The target is flavoredoxin from Clostridium.

Target sequence: MIKRFVSYNENLEKNIELLSKGIFLTTKSGSKVNSMTIAWGSIGFMWGKPVFTVMVRPQRYTYGIIEKTNEFTVTIPYKNVDKEIAFLGTKSGKDINKLAQLNIDTRESEKINTPVLNMEGMHFECRVLYKTTMSDKNLNEDIKNSKYPLEDYHTIYFGEIVSSYIIK

Starting minibinder sequence: QEEEEFEEDFDMDADMARRLARALAEEGDEEIMRPYHRYVARYARRNGVSAETIAEAERLFDEGGDLEEIVSLLFQ

Predicted starting complex, target first:
């Protein structure tokens, strides 16, 4: 597979469409690489920098890793990976190696220690600039009632996109 | 704690839940379908779906029912 460096906003319309259908957030703790499926986030520009926002509940295995490393990668797959989306989105990596169970390889990142998934798609290497945990005081009531009935609010991580590329 | 043992977090809508159920059913792999079913049922319970509906979905799954139809029941 061939890597082509591109601007963070390459394929933006396609990437935003795919985001809502399930994409992969990857983290690394020591030698263990873990990925989870996400479907909420944004690609934008803040603080004079390209930013990828991701949302992670504090109760998730991935949360503890990002809190320590302050980095993550995002892979937007350009092939049908619905089985992988379902598995990586519904199993905790706490006690298992999910990527090994799916036979998903990783590739070393260009700018950070966290790898990207070795699959066709667009990849974003991110360093955390800012985070905030949502509170009910600032949240639209309909969203609170429909998405947070257990009050398990997400932490929103604002990651500077320090490298972006397409693997084909 | 049980929450830490079971789930990575992403929020489903009904269309995504059915799409993923269809893909898993085509593969026919119970080792993947069962965790997915358990996750969707738990997600539905957290979002106020009745215990009766969840029990019906579990029964249909145990009887070998169509995973996409079962998931649709949980996301009414």
């Amino acid at each position: 597979m061939i890597k082509r460096f591109v601007s963070y906003n390459e394929n933006l319309e396609k990437n935003i469409e795919l985001l809502s259908k399930g994409i992969f957030l990857t983290t690394k703790s020591g030698s263990k690489v873990n990925s989870m499926t996400i479907a909420w986030g944004s690609i934008g520009f803040m603080w004079g920098k390209p930013v990828f926002t991701v949302m992670v509940r504090p109760q998730r295995y991935t949360y503890g890793i990002i809190e320590k490393t302050n980095e993550f990668t995002v892979t937007i797959p350009y092939k049908n990976v619905d089985k992988e989306i379902a598995f990586l989105g519904t199993k905790s990596g706490k006690d298992i190696n999910k990527l090994a169970q799916l036979n998903i390889d990783t590739r070393e990142s260009e700018k950070i220690n966290t790898p990207v998934l070795n699959m066709e798609g667009m990849h974003f290497e991110c360093r955390v600039l800012y985070k905030t945990t949502m509170s009910d005081k600032n949240l639209n009531e309909d969203i609170k009632n429909s998405k947070y009935p257990l009050e398990d609010y997400h932490t929103i991580y604002f990651g500077e996109i320090v490298s972006s590329y397409i693997i084909k | 704690q049980e929450e830490e043992e079971f789930e990575e977090d992403f929020d489903m809508d009904a269309d995504m839940a059915r799409r993923l159920a269809r893909a898993l059913a085509e593969e026919g792999d119970e080792e993947i379908m069962r965790p997915y079913h358990r996750y969707v049922a738990r997600y539905a319970r957290r979002n106020g779906v009745s215990a009766e509906t969840i029990a019906e979905a579990e029964r249909l799954f145990d009887e070998g029912g169509d995973l996409e139809e079962i998931v649709s029941l949980l996301f009414q």

All structures and binding effects here come from computation rather than experiment.

Assuming the Y36F, R46V candidate were built, would it beat the starting design at binding the target?

Prediction: Most likely, yes. On binder helix 3, Val46 removes a positive charge near target Arg60, keeps contact with Leu150 and adds Pro149. Phe36 only grazes target Ala86 and Thr90, where the tyrosine rested. Relief of repulsion may explain the gain, though neither swap is tested alone. This candidate becomes the baseline, the design that subsequent swaps modify.

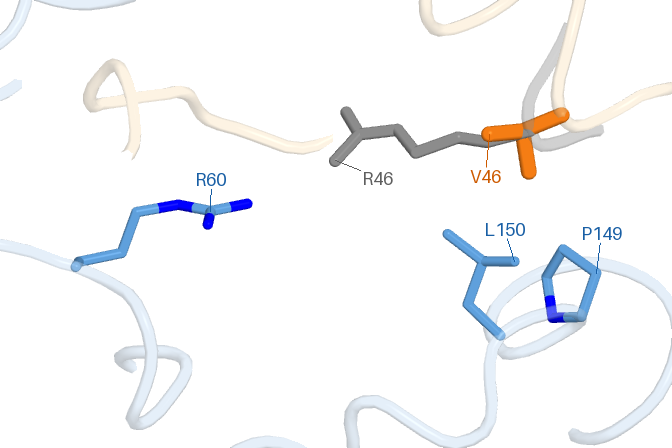
R46V beside target Arg60, Pro149 and Leu150, with the old side chain gray, the new one orange and target residues blue. In every panel, a dashed line is a polar contact in that particular model; the discussion ignores those that don't recur across predictions.

Would you keep the F10Q, L24I candidate or drop it?

Prediction: Drop it; binding is expected to suffer. In the binder's loop, Gln10 retains target Thr37 but loses Gly89. On helix 2, Ile24 retains target Ala86 but loses Lys83. Both swaps probably reduce the nonpolar surface buried.

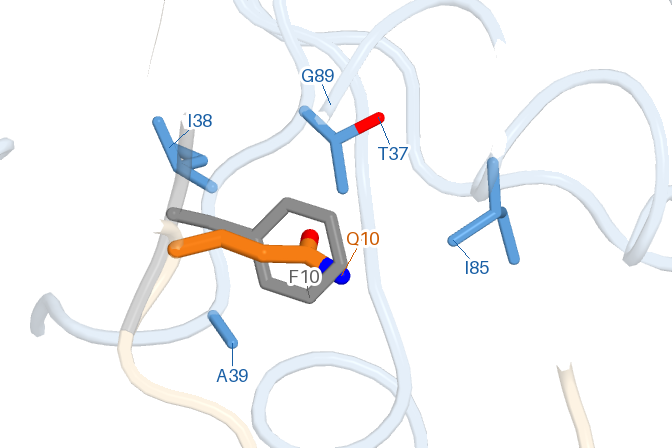
F10Q with target Thr37, Ile38 and Gly89.

What binding outcome would you expect from E5W with N47L, relative to the baseline?

Prediction: Likely impaired. Trp5, on binder helix 1, removes a negative charge near target Asp95 and lies against Gln59, Leu150 and Asp152. Binder position 47 skims target Ser146 either way. These seemingly favorable contacts do not explain the loss.

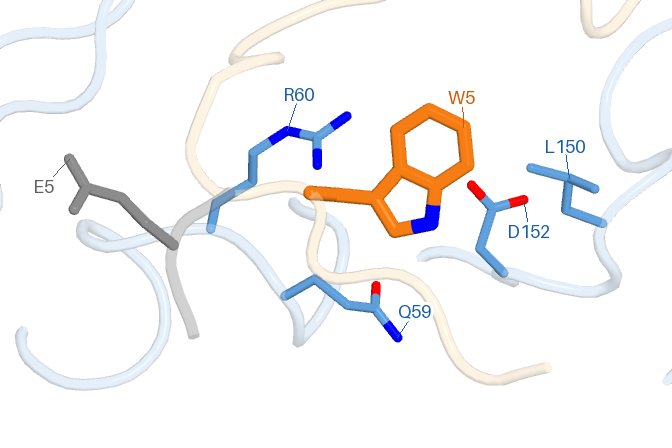
E5W with target Gln59, Leu150 and Asp152, the old binder overlaid on the new pose.

Does combining F6S, E7D, E8T and F36T enhance binding?

Prediction: No, it greatly reduces computed binding, and no reliable bound arrangement emerges. In the baseline, binder Phe6 meets target Gln59, while binder Glu8 contacts target Met36 and Ser92 and forms a salt bridge with Lys98. Smaller side chains may forfeit this support, but no single swap can be blamed.

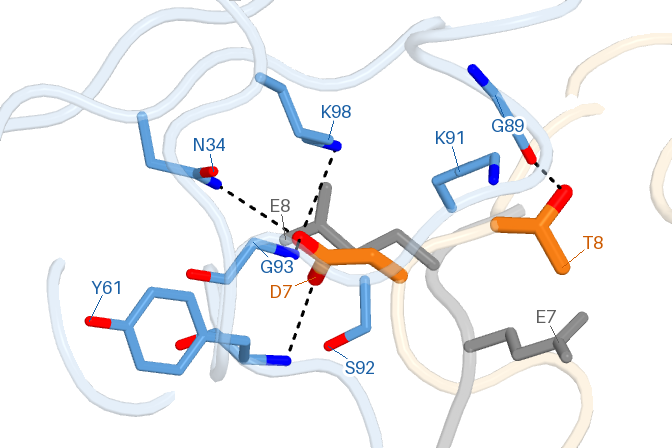
E7D and E8T with target Lys91, Ser92 and Lys98.

Would E8D with F36L strengthen the binder's grip?

Prediction: No, the modelled grip weakens. The shorter Asp8 gives up target Met36, Ser92 and the Lys98 salt bridge, merely brushing Arg60 and Gly89. Binder Leu36 and Leu24 both lose touch with target Ala86. Either site could account for the decline.

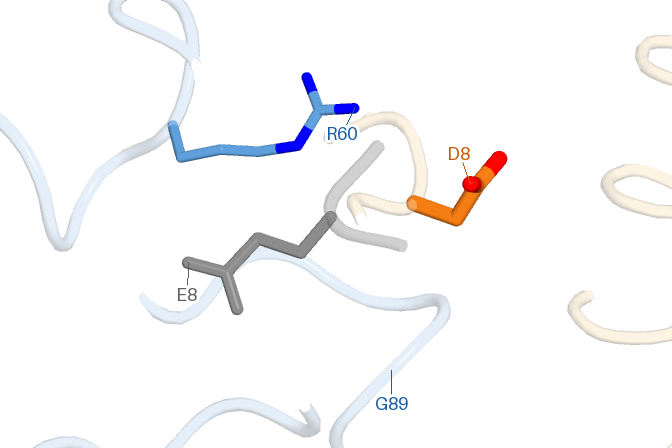
E8D with target Arg60 and Gly89, the old binder overlaid on the new pose.

Would L20M with N47Y compromise the binder's hold?

Prediction: Yes, probably severely. On binder helix 2, Leu20 fits against target Asp82, Ile85 and Ala86, whereas methionine loses Asp82. Binder Tyr47 gains a hydrogen bond to the backbone of target Lys147 and contact with Pro149, apparently too little to compensate.

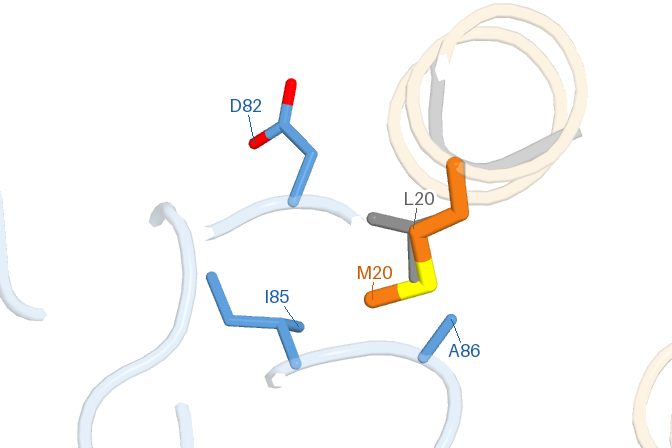
L20M with target Asp82, Ile85 and Ala86.

If the L20V, E31L candidate were made, would it outperform the baseline?

Prediction: Probably not; it would fall far short. Val20 reaches only target Ala86, suggesting that it underfills leucine's site, and binder Arg19 no longer rests against target Lys21. On helix 3, Leu31 exchanges a glancing contact with target Phe87 for one with Gln101.

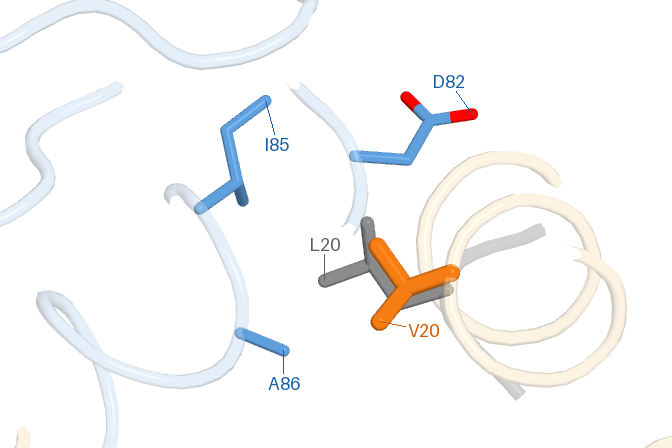
L20V with target Asp82, Ile85 and Ala86.

Is the E8P, P35L candidate one to keep or drop?

Prediction: Drop it; computed binding suffers. Binder Pro8 makes a backbone hydrogen bond to target Arg60 but cannot pair with Lys98. Binder Leu35 loses proline's contacts with target Thr90 and Lys91. The binder also shifts, and its Asp11 loses a salt bridge to target Arg57. New contacts from binder Phe6 and Glu7 seem insufficient to offset this.

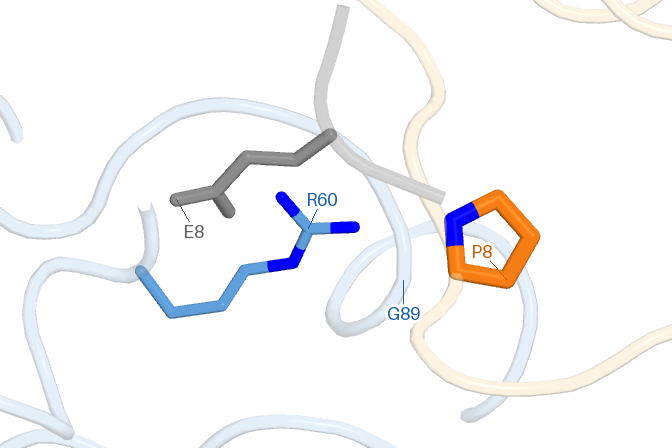
E8P with target Arg60 and Gly89, the old binder overlaid on the new pose.

How should a candidate carrying D9W, R19H, A23H and E31V compare with the baseline?

Prediction: Binding is likely impaired. Binder Trp9 adds contact with target Thr90 but sacrifices the Arg60 salt bridge. On helix 2, both histidines hydrogen-bond to target Asp82, yet binder Arg19's salt bridge to that residue and hydrogen bond to the target Lys21 backbone disappear. Binder Val31 stays peripheral. The lost charge pairs may outweigh the additions.

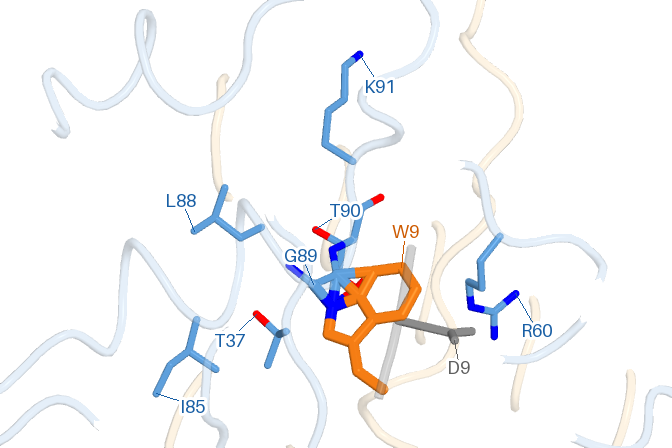
D9W with target Arg60 and Thr90, the old binder overlaid on the new pose.

Does the E8D, D9G, I32M, P35D candidate enhance binding?

Prediction: Yes, predicted binding improves. On binder helix 3, Asp35 forms a salt bridge with target Lys91, Met32 preserves contact with target Lys83 and Phe87, and Phe36 settles against target Ala86 and Thr90. These contacts may outweigh the salt bridges surrendered at binder positions 8 and 9. E8D also appeared in a losing candidate, so its own effect is unclear. All four swaps enter the baseline.

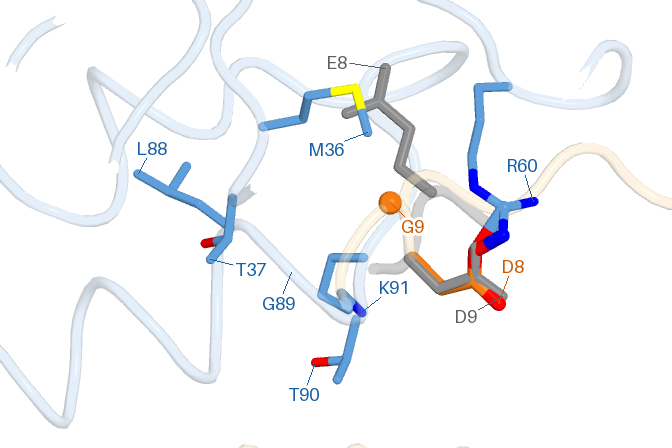
E8D and D9G with target Met36, Arg60, Gly89 and Thr90.

Would E7R with N47L tighten the grip on the target?

Prediction: No, expected binding stays roughly where it was. In the binder's loop, Arg7 trades target Ser92 for Gln59 and backbone hydrogen bonding with Arg60, which binder Phe6 loses. Binder Leu47 leans on target Lys147 and Pro149. Gains and losses may cancel, and the baseline stands.

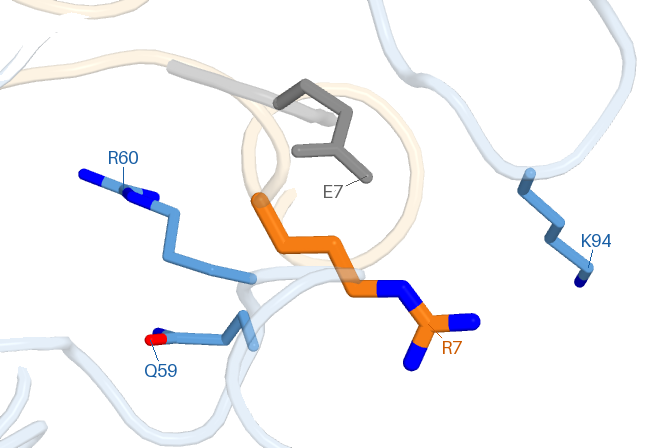
E7R with target Gln59, Arg60 and Lys94, the old binder overlaid on the new pose.

Is E7Q with L20I likely to undermine the hold?

Prediction: Yes, likely by a wide margin. Ile20 matches leucine in size but branches closer to the backbone, and it loses target Asp82. Binder Gln7 leaves target Ser92, and binder Leu24 and Met32 both lose target Lys83. Shape at position 20 appears to matter beyond hydrophobicity.

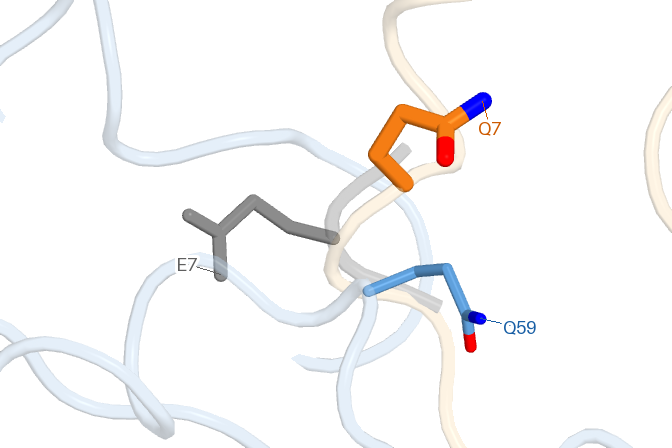
E7Q with target Gln59, the old binder overlaid on the new pose.

Supposing the D35Q, F36R candidate were built, would it bind better than the baseline?

Prediction: Probably not; it would fall far behind. The binder cannot be placed with confidence, so its new contacts are unknown. Neutral Gln35 cannot keep the salt bridge to target Lys91, and Arg36 would presumably put a charge where a nonpolar ring covered target Ala86 and Thr90.

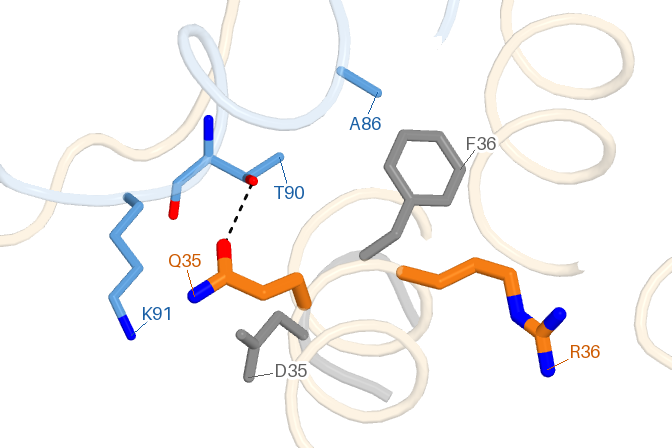
D35Q and F36R with target Ala86, Thr90 and Lys91.

Would you keep or drop a candidate with E7L, F36I, Y39W and V46M?

Prediction: Drop it; modelled binding suffers badly. Binder Ile36 scarcely reaches target Ala86 and Thr90, and binder Trp39 loses tyrosine's contact with that threonine. Met46 still meets target Leu150, while Leu7 trades target Ser92 for a backbone hydrogen bond to Arg60. Poorer seating of binder helix 3 is a plausible cause.

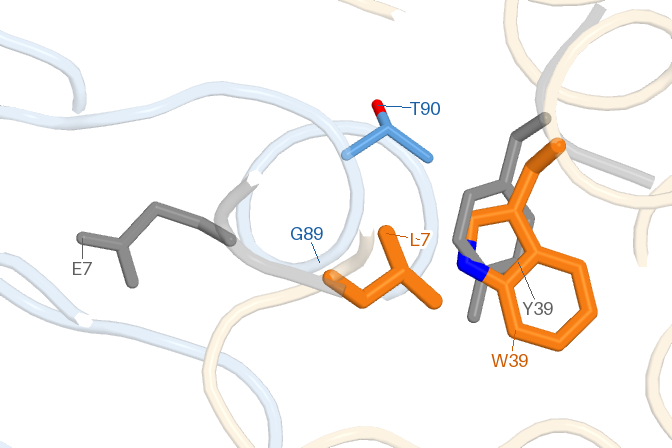
E7L and Y39W with target Gly89 and Thr90, the old binder overlaid on the new pose.

What is the expected outcome of E27S with Y43R, relative to the baseline?

Prediction: Binding is likely improved. On binder helix 2, Ser27 gives up a salt bridge to target Lys83, and position 43 on helix 3 has no lasting target contact before or after. A backbone hydrogen bond to target Arg60 passes from binder Phe6 to Glu7. The contacts leave the gain unexplained. Both swaps join the baseline.

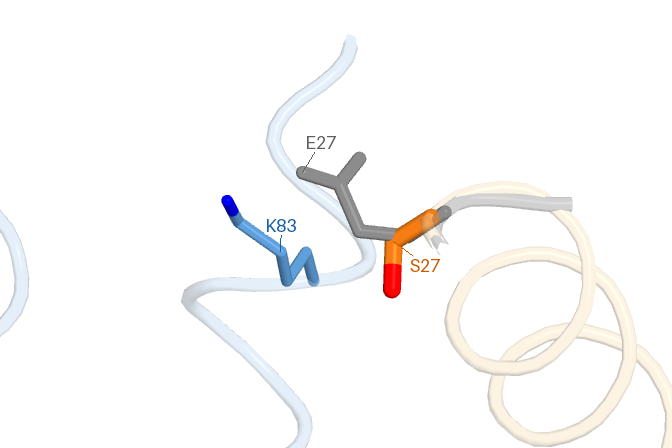
E27S with target Lys83.

Does G9E with R19K enhance binding?

Prediction: No, it sharply reduces predicted binding. Binder Glu9 adds a salt bridge to target Arg60. Binder Lys19 still pairs with target Asp82 but loses Lys21, including the hydrogen bond to its backbone. Arginine's broad tip may supply more than charge, and glycine's flexibility could also matter in this loop.

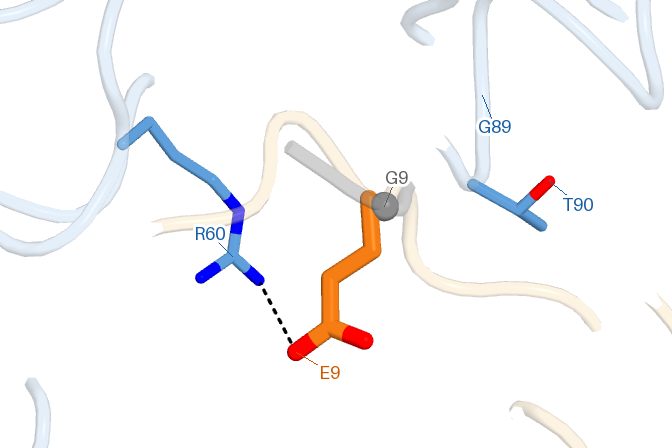
G9E with target Arg60, Gly89 and Thr90.

Would L20W with D35R strengthen the binder's grip?

Prediction: No, the computed grip is far weaker. Binder Arg35 turns the salt bridge with target Lys91 into a meeting of positive charges, which probably repel. Bulky Trp20 reaches target Thr37 but loses Asp82. Binder Asp8 and Phe10 also lose hydrogen bonds to the target backbone at Tyr61 and Gly89, respectively.

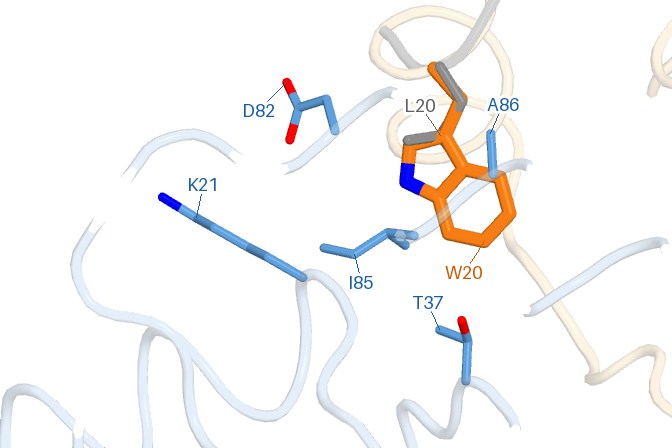
L20W with target Thr37, Asp82, Ile85 and Ala86.

The best design carries E8D, D9G, E27S, I32M, P35D, Y36F, Y43R and R46V. It is predicted to bind far better than the start, with a confidently modelled interface.

Final sequence: QEEEEFEDGFDMDADMARRLARALAESGDEEMMRDFHRYVARRARVNGVSAETIAEAERLFDEGGDLEEIVSLLFQ

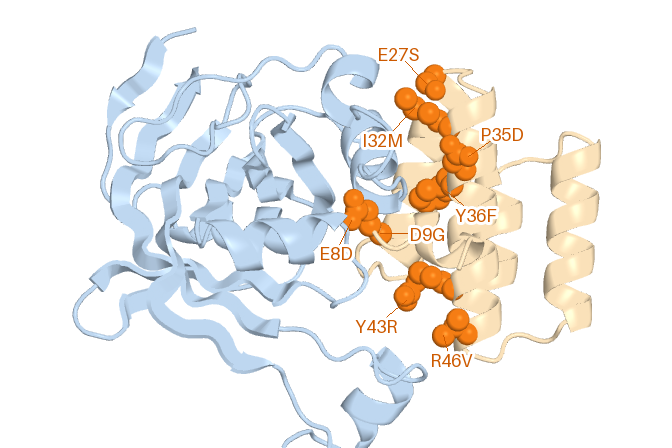
The final complex, with the target pale blue, the binder pale orange and side chains that differ from the start as orange spheres.

Since the swaps came in groups, preferences at single positions are inferences. In the binder's loop, the predictions favor aromatic Phe10 against target Thr37, Ile38, Ala39 and Gly89. Around it, binder Asp8 and Asp11 pair with target Lys98 and Arg57, and the backbone of binder Glu7 and Gly9 engages target Arg60.

On binder helix 2, they favor Arg19 spanning target Lys21 and Asp82, and Leu20 against target Asp82, Ile85 and Ala86, supported by binder Leu24. On helix 3, they favor nonpolar Met32 by target Lys83 and Phe87, acidic Asp35 opposite target Lys91, the rings of Phe36 and Tyr39 over target Thr90, and small, neutral Val46 beside target Leu150.

The predictions argue against replacing binder Leu20, even with close relatives, giving up Arg19 or the rings at 10 and 36, and pointing positive side chains at target Lys91 or Arg60. Preserving these central fits looks more promising than adding contacts at the edge.